Editing a minibinder against a clam galectin

The target is galectin-5-like isoform X1 from Mercenaria mercenaria, or possibly one domain of it: MAHDEVFSTKSPPVPFVYNFGQLTTGKLVKIDGVSHANPSRFTIYIQQGGDREPHEIGMCFDARFKFNADKHVIVRNHKQGGWGTEERDIPFFPFHEGKPFSITILFQQNCFKVTVNNTDFLEFSHRFRPMEYQNTVRIDGDVQLSQVVILQRISYGQQETSTVYGECV

The starting design is a 70-residue minibinder: MDLTLEDLQEAMKMEAEERARRLERYKEKYLGGLSPEARFYLKSAMSAAENQDEEALEYLWKQFEEALRR

The site on the target combines loop residues (Pro91 to Pro94, His96, Asn117 and Asn118) with strand residues (Lys99, Val116 and Thr119 to Phe121). The binder meets it with Glu37, Phe40, Tyr41, Lys43 and Ser44 from its third helix, and Tyr59, Leu60 and Gln63 from its fourth.

All the structures and binding effects described here are computed, and none was measured in a laboratory. Each round makes one edit to the incumbent, the best design so far, and is judged against it.

1. What happens when the binder's Phe40 changes to Trp? Predicted binding is weaker. Phe40 sits on the third helix, against the target's Phe92, Pro94, Val116, Thr119 and Phe121, a largely nonpolar patch. With Trp, the binder has no reliable placement. The larger double ring may not fit the space, and Phe stays.

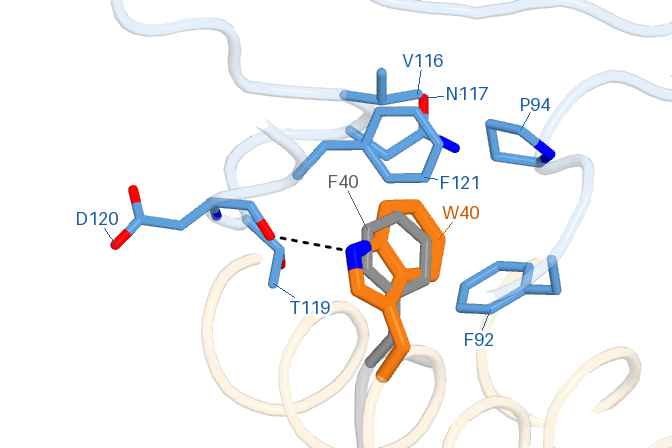
Phe40 to Trp near the target's Phe92, Pro94, Val116 and Phe121, with the old side chain gray, the new one orange and target residues blue. Each close-up shows one of several predicted models, with close polar atoms joined by dashes; the text counts only contacts that most of the models share.

2. How does Phe40 to Ile fare? This edit is predicted to destabilize the complex, and again the binding arrangement is uncertain. Ile is hydrophobic but smaller and branched, so it probably cannot cover the target patch as a flat ring does. Being nonpolar does not seem to be enough here.

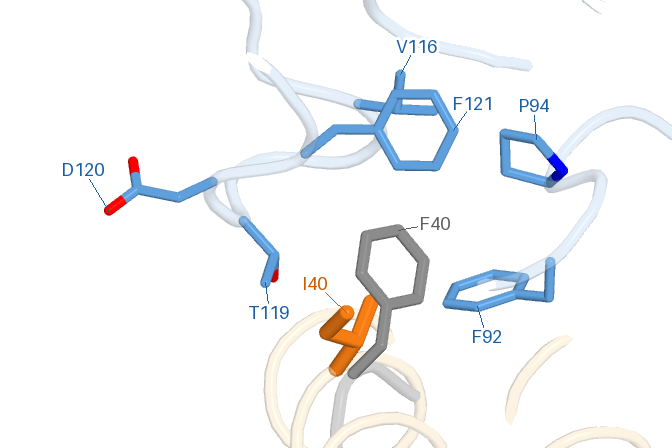
Phe40 to Ile, with the target's Phe92, Pro94, Val116, Thr119 and Phe121.

3. What does Pro36 to Val do on the same helix? Predicted binding is stronger. The binder's proline only grazes the target's Phe92, whereas valine rests against the target's Pro91. A compact nonpolar side chain plausibly suits the hydrocarbon ring of that proline. Val36 becomes part of the incumbent.

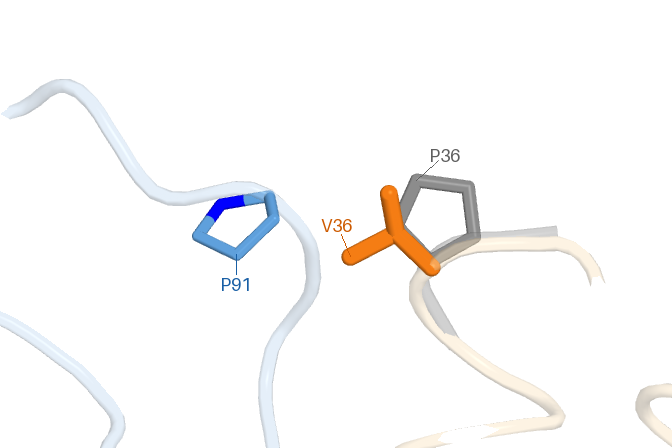
Pro36 to Val beside the target's Pro91.

4. On the fourth helix, what comes of Tyr59 to Gly? Predicted binding is far weaker. Tyr59 lies against the target's His96 and Lys99 and hydrogen-bonds to His96, while the Gly variant has no dependable bound position. Glycine removes the whole side chain and also tends to loosen helices, so either effect could contribute.

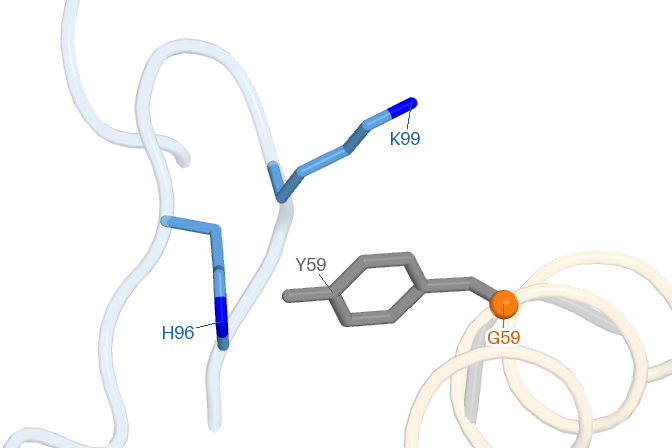
Tyr59 to Gly, laid onto the earlier design's pose, with the target's His96 and Lys99.

5. What is the effect of reversing a charge, with Glu37 to Lys? Predicted binding is essentially unchanged. Both side chains lean on the target's Phe92 from the third helix, presumably through their hydrocarbon stems. The binder's Tyr41 also gains a hydrogen bond to the target's His96, with no evident net benefit. The incumbent keeps Glu37.

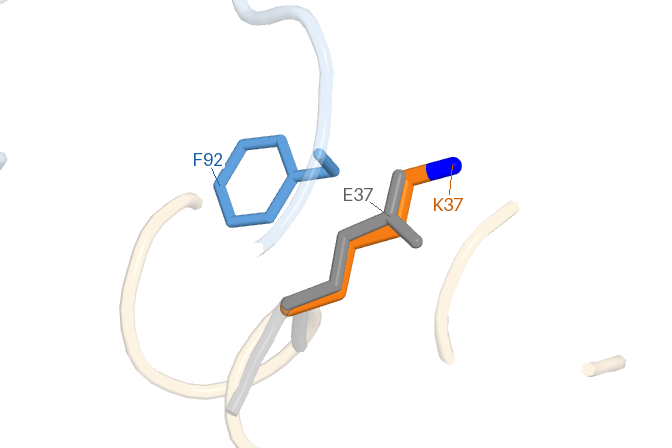
Glu37 to Lys next to the target's Phe92.

6. What about Trp61 to Phe, on the fourth helix? The edit is predicted to stabilize the complex. Neither residue makes steady contact with the target, so the contacts do not explain the gain. The smaller ring might help the binder's own helices settle together, but that is a guess. Phe61 is carried forward along with Val36.

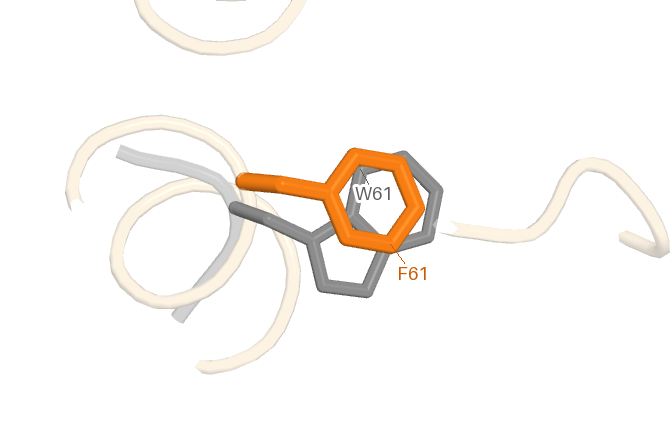
Trp61 to Phe, with no target residue close enough to be drawn.

7. How does the complex respond to Tyr59 to Arg? It is predicted to be greatly destabilized. Tyrosine's contacts with the target's His96 and Lys99 give way to an uncertain placement. Arginine can form hydrogen bonds, but it lacks an aromatic ring and would bring positive charge close to Lys99, both plausible drawbacks.

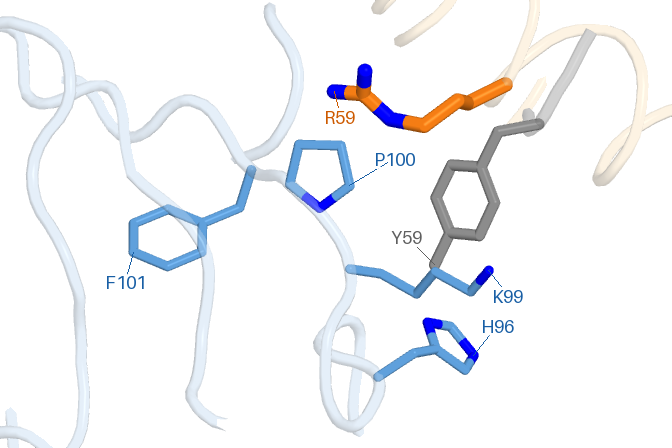
Tyr59 to Arg, laid onto the earlier design's pose, near the target's His96, Lys99 and Pro100.

8. Back on the third helix, what follows from Ser44 to Lys? Predicted binding becomes much weaker. Ser44 is hydrogen-bonded to the target's Thr119, including through a backbone interaction, which implies a close approach. The Lys variant finds no convincing position on the target, perhaps because a long side chain has too little room there.

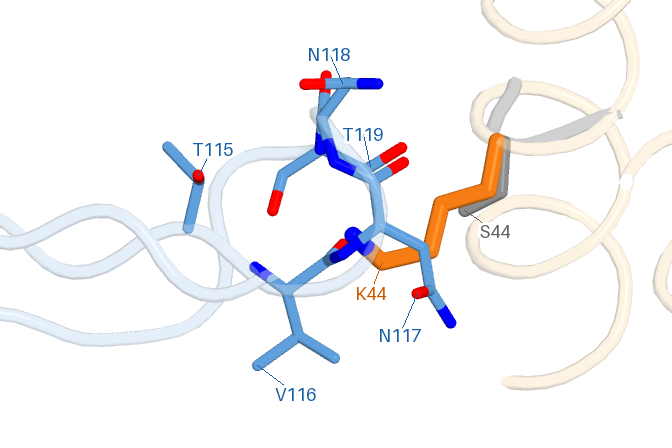
Ser44 to Lys, laid onto the earlier design's pose, with the target's Val116, Asn117, Asn118 and Thr119.

9. Where does Tyr59 to Leu leave the design? Its predicted binding is far weaker, and how it would sit on the target is unclear. Leucine is uncharged and forms helices readily, so charge and helix stability alone are unlikely to account for the losses at this position. Gly, Arg and Leu all lack a flat aromatic ring to lay against the target's His96 and Lys99.

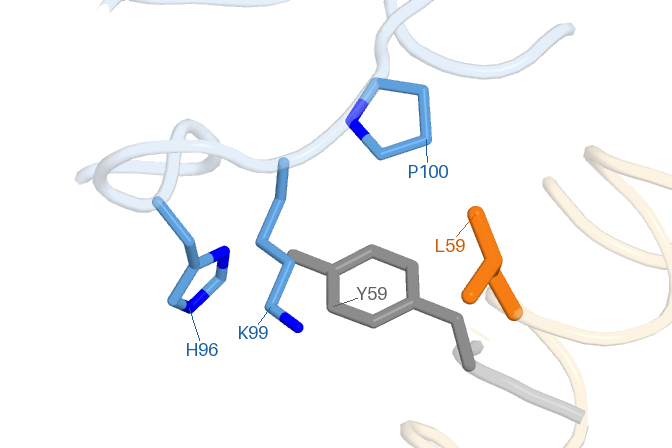
Tyr59 to Leu, laid onto the earlier design's pose, beside the target's His96, Lys99 and Pro100.

10. What changes with Lys43 to Thr? The edit is predicted to destabilize the complex considerably. Both residues touch the target's Thr119, so the contacts offer no clear explanation. Threonine is shorter, uncharged and branched close to the backbone, which makes it less comfortable in a helix, and any of these could matter. Lys43 remains.

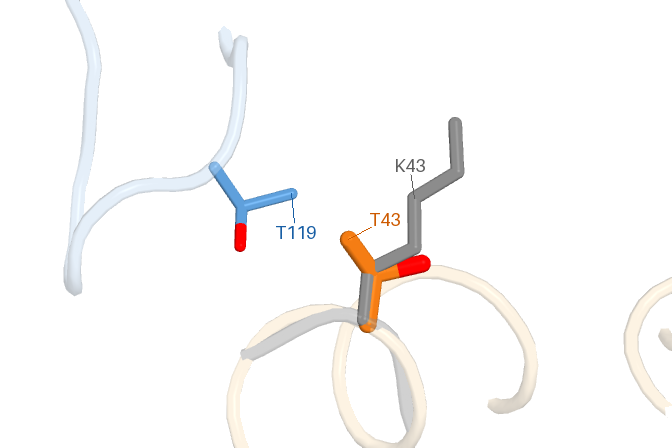
Lys43 to Thr against the target's Thr119.

11. How does Glu37 to Arg turn out? Predicted binding is much weaker, although the binder's arginine still lies against the target's Phe92. Positive charge alone is a poor explanation, since lysine was tolerated here in an earlier incumbent. Arginine's broader tip may be harder to accommodate, but the contacts do not show why.

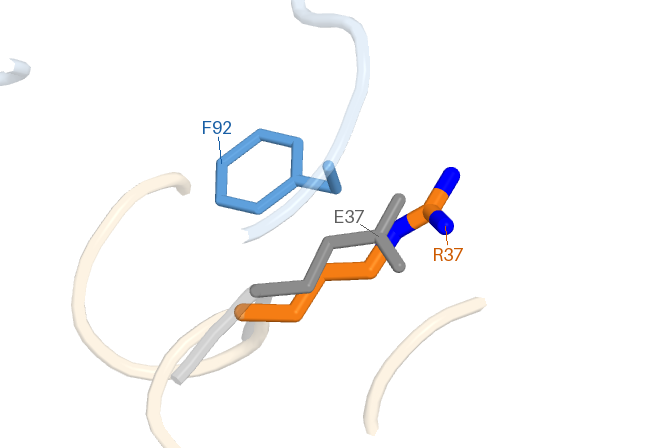
Glu37 to Arg alongside the target's Phe92.

12. And Glu37 to Val? This is predicted to destabilize the complex severely, and the binder no longer has a well-defined placement. The target's Phe92 is nonpolar, but valine may be too short to meet it as the stems of Glu and Lys do. Its branching could also strain the helix.

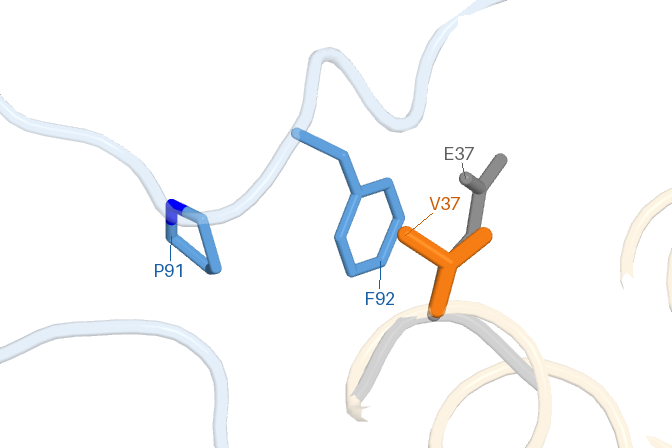
Glu37 to Val, laid onto the earlier design's pose, with the target's Pro91 and Phe92.

13. What does Leu60 to Arg bring to the fourth helix? Predicted binding is weaker by a wide margin. In the starting design Leu60 rests against the target's Asn117, and with Arg the bound arrangement is in doubt. A long, charged side chain may be costly where leucine can tuck away from water. The incumbent retains Leu60.

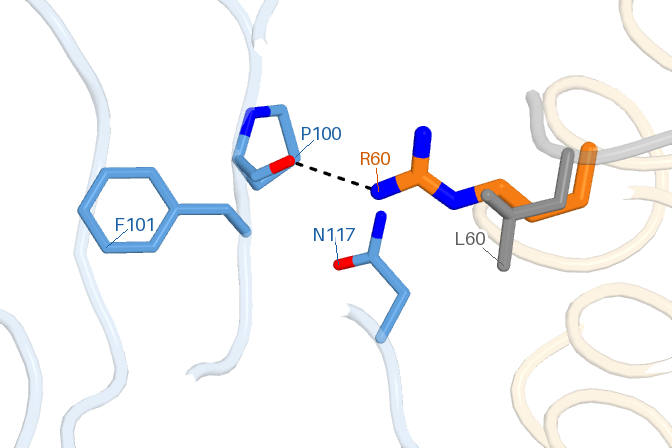
Leu60 to Arg near the target's Pro100, Phe101 and Asn117.

14. How does Val36 to Met compare with the incumbent? Its predicted binding is weaker. Methionine reaches the same target residue as valine, Pro91, so the extra length brings no new partner. A flexible chain may pay more to hold still there than compact valine does, and Val36 stays.

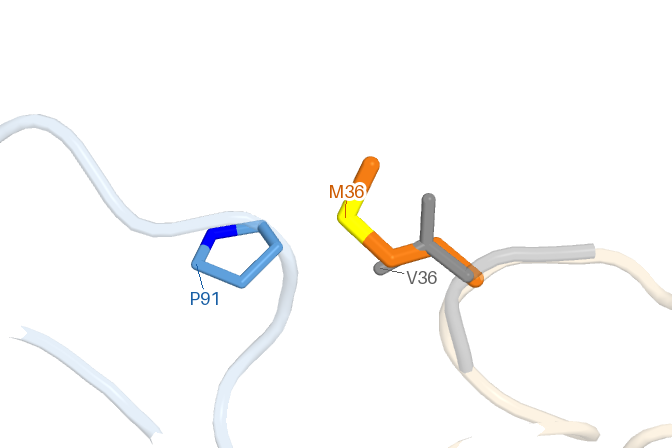
Val36 to Met beside the target's Pro91.

15. What if a charge is neutralized, with Glu37 to Gln? The edit is predicted to destabilize the complex. Glutamine has nearly the shape of glutamate and keeps the contact with the target's Phe92. Since Lys is tolerated while Gln and Arg are not, neither length nor charge gives a simple rule, and the preference remains unexplained.

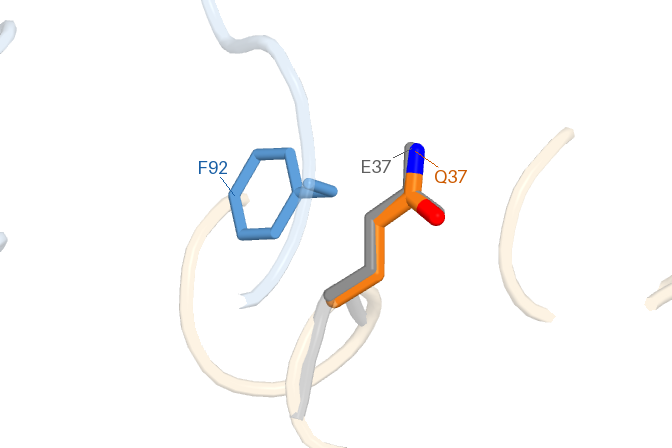
Glu37 to Gln next to the target's Phe92.

16. What is the result of Tyr59 to Phe? Predicted binding is far stronger. The ring still lies against the target's His96 and Lys99, but the hydroxyl is gone, as is this residue's hydrogen bond to His96. Elsewhere, the binder's Ser44 gains contact with the target's Asn117 and loses a hydrogen bond to Thr119, while keeping the backbone one. Together with Gly, Arg and Leu, this suggests that the ring is what position 59 needs, and that the hydroxyl may cost more to bury than its bond repays. Phe59 joins the incumbent.

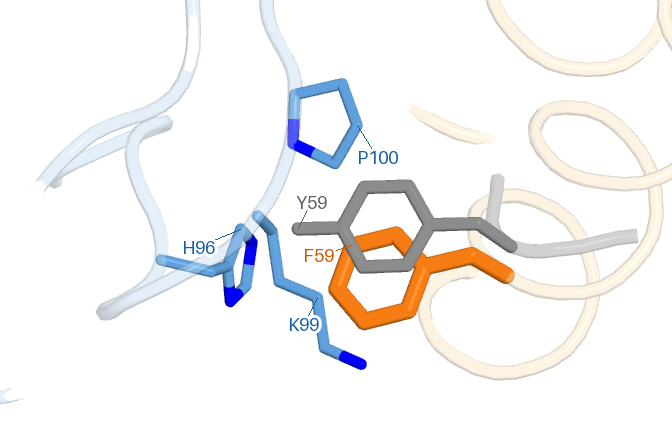
Tyr59 to Phe with the target's His96, Lys99 and Pro100.

17. How does the opposite swap, Phe40 to Tyr, play out? Predicted binding is weaker. Tyrosine still meets the target's Phe92, Pro94, Val116 and Thr119, and it adds hydrogen bonds to Asn117 and the backbone of Val116. However, it loses Phe121, and the binder's Ser47 gives up a hydrogen bond that it makes to the target's Asn118 in the incumbent. The new polar contacts apparently do not make up for the altered fit.

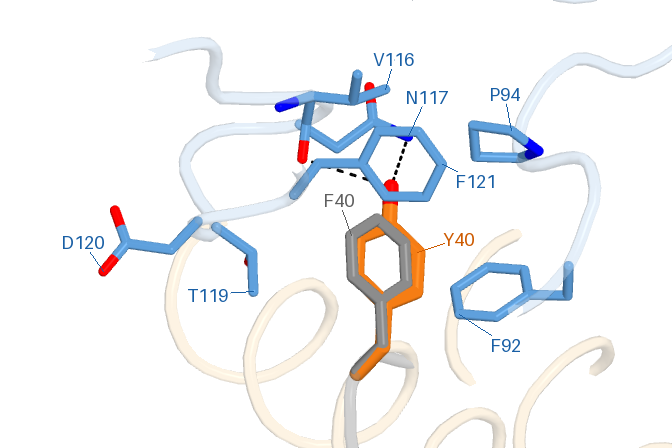
Phe40 to Tyr among the target's Phe92, Pro94, Val116, Asn117, Thr119 and Phe121.

18. What comes of Ser44 to His? The complex is predicted to be much less stable. In the incumbent, serine nestles against the target's Asn117 and keeps its backbone hydrogen bond to Thr119, whereas the His variant cannot be placed with confidence. As with Lys, the likely trouble is too much bulk where the two proteins come close.

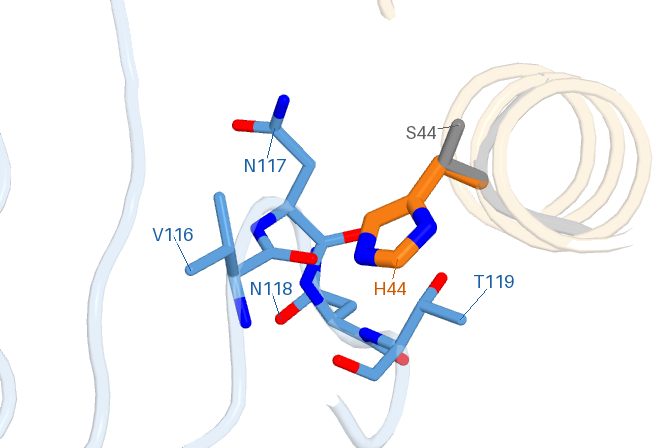
Ser44 to His, laid onto the earlier design's pose, with the target's Val116, Asn117, Asn118 and Thr119.

19. What does Phe40 to Arg do to the interface? Predicted binding is far weaker, and no trustworthy bound arrangement emerges. Arginine would put a charge into the largely nonpolar target patch around Phe92, Pro94, Val116 and Phe121. Taken with Trp, Ile and Tyr, this suggests the patch selects for both the shape and the nonpolar character of Phe, which stays.

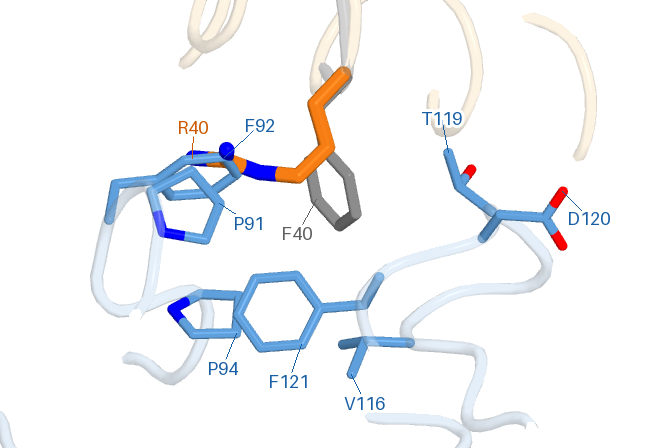
Phe40 to Arg, laid onto the earlier design's pose, near the target's Phe92, Pro94, Val116, Thr119 and Phe121.

The best design overall comes from round 16 and carries Pro36 to Val, Tyr59 to Phe and Trp61 to Phe. Its interface is modelled with confidence, and its predicted binding is far stronger than that of the starting design.

Here is its sequence: MDLTLEDLQEAMKMEAEERARRLERYKEKYLGGLSVEARFYLKSAMSAAENQDEEALEFLFKQFEEALRR

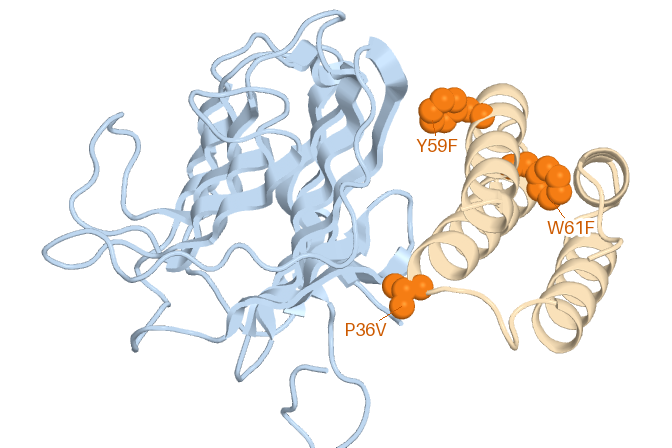
The whole final complex, with the target pale blue, the binder pale orange and the side chains that differ from the start shown as orange spheres.

So what does this target want from a binder? Above all, the predictions favor plain aromatic rings at binder positions 40 and 59. Phe40 covers the target's Phe92, Pro94, Val116, Thr119 and Phe121, while Phe59 lies against its His96 and Lys99. At both positions Phe is predicted to bind more strongly than Tyr, even though Tyr makes extra hydrogen bonds.

Around those rings, the predictions favor a compact Val36 against the target's Pro91, a small Ser44 by its Asn117 and Thr119, and Lys43 against Thr119. Position 37 does best with Glu or Lys beside the target's Phe92. Leu is preferred to Arg at 60, and Phe to Trp at 61, although neither is among the final design's direct contacts. The binder's Tyr41 (with the target's Phe92 and His96), Ser47 (with Asn118) and Gln63 (with His96) complete the modelled interface, but none was edited, so their importance is untested.

The predictions argue against losing either ring, enlarging the one at 40, adding bulk at 44, lengthening 36 to Met, or shortening 37 to Val or 43 to Thr. They also disfavor arginine everywhere it was tried, at positions 37, 40, 59 and 60.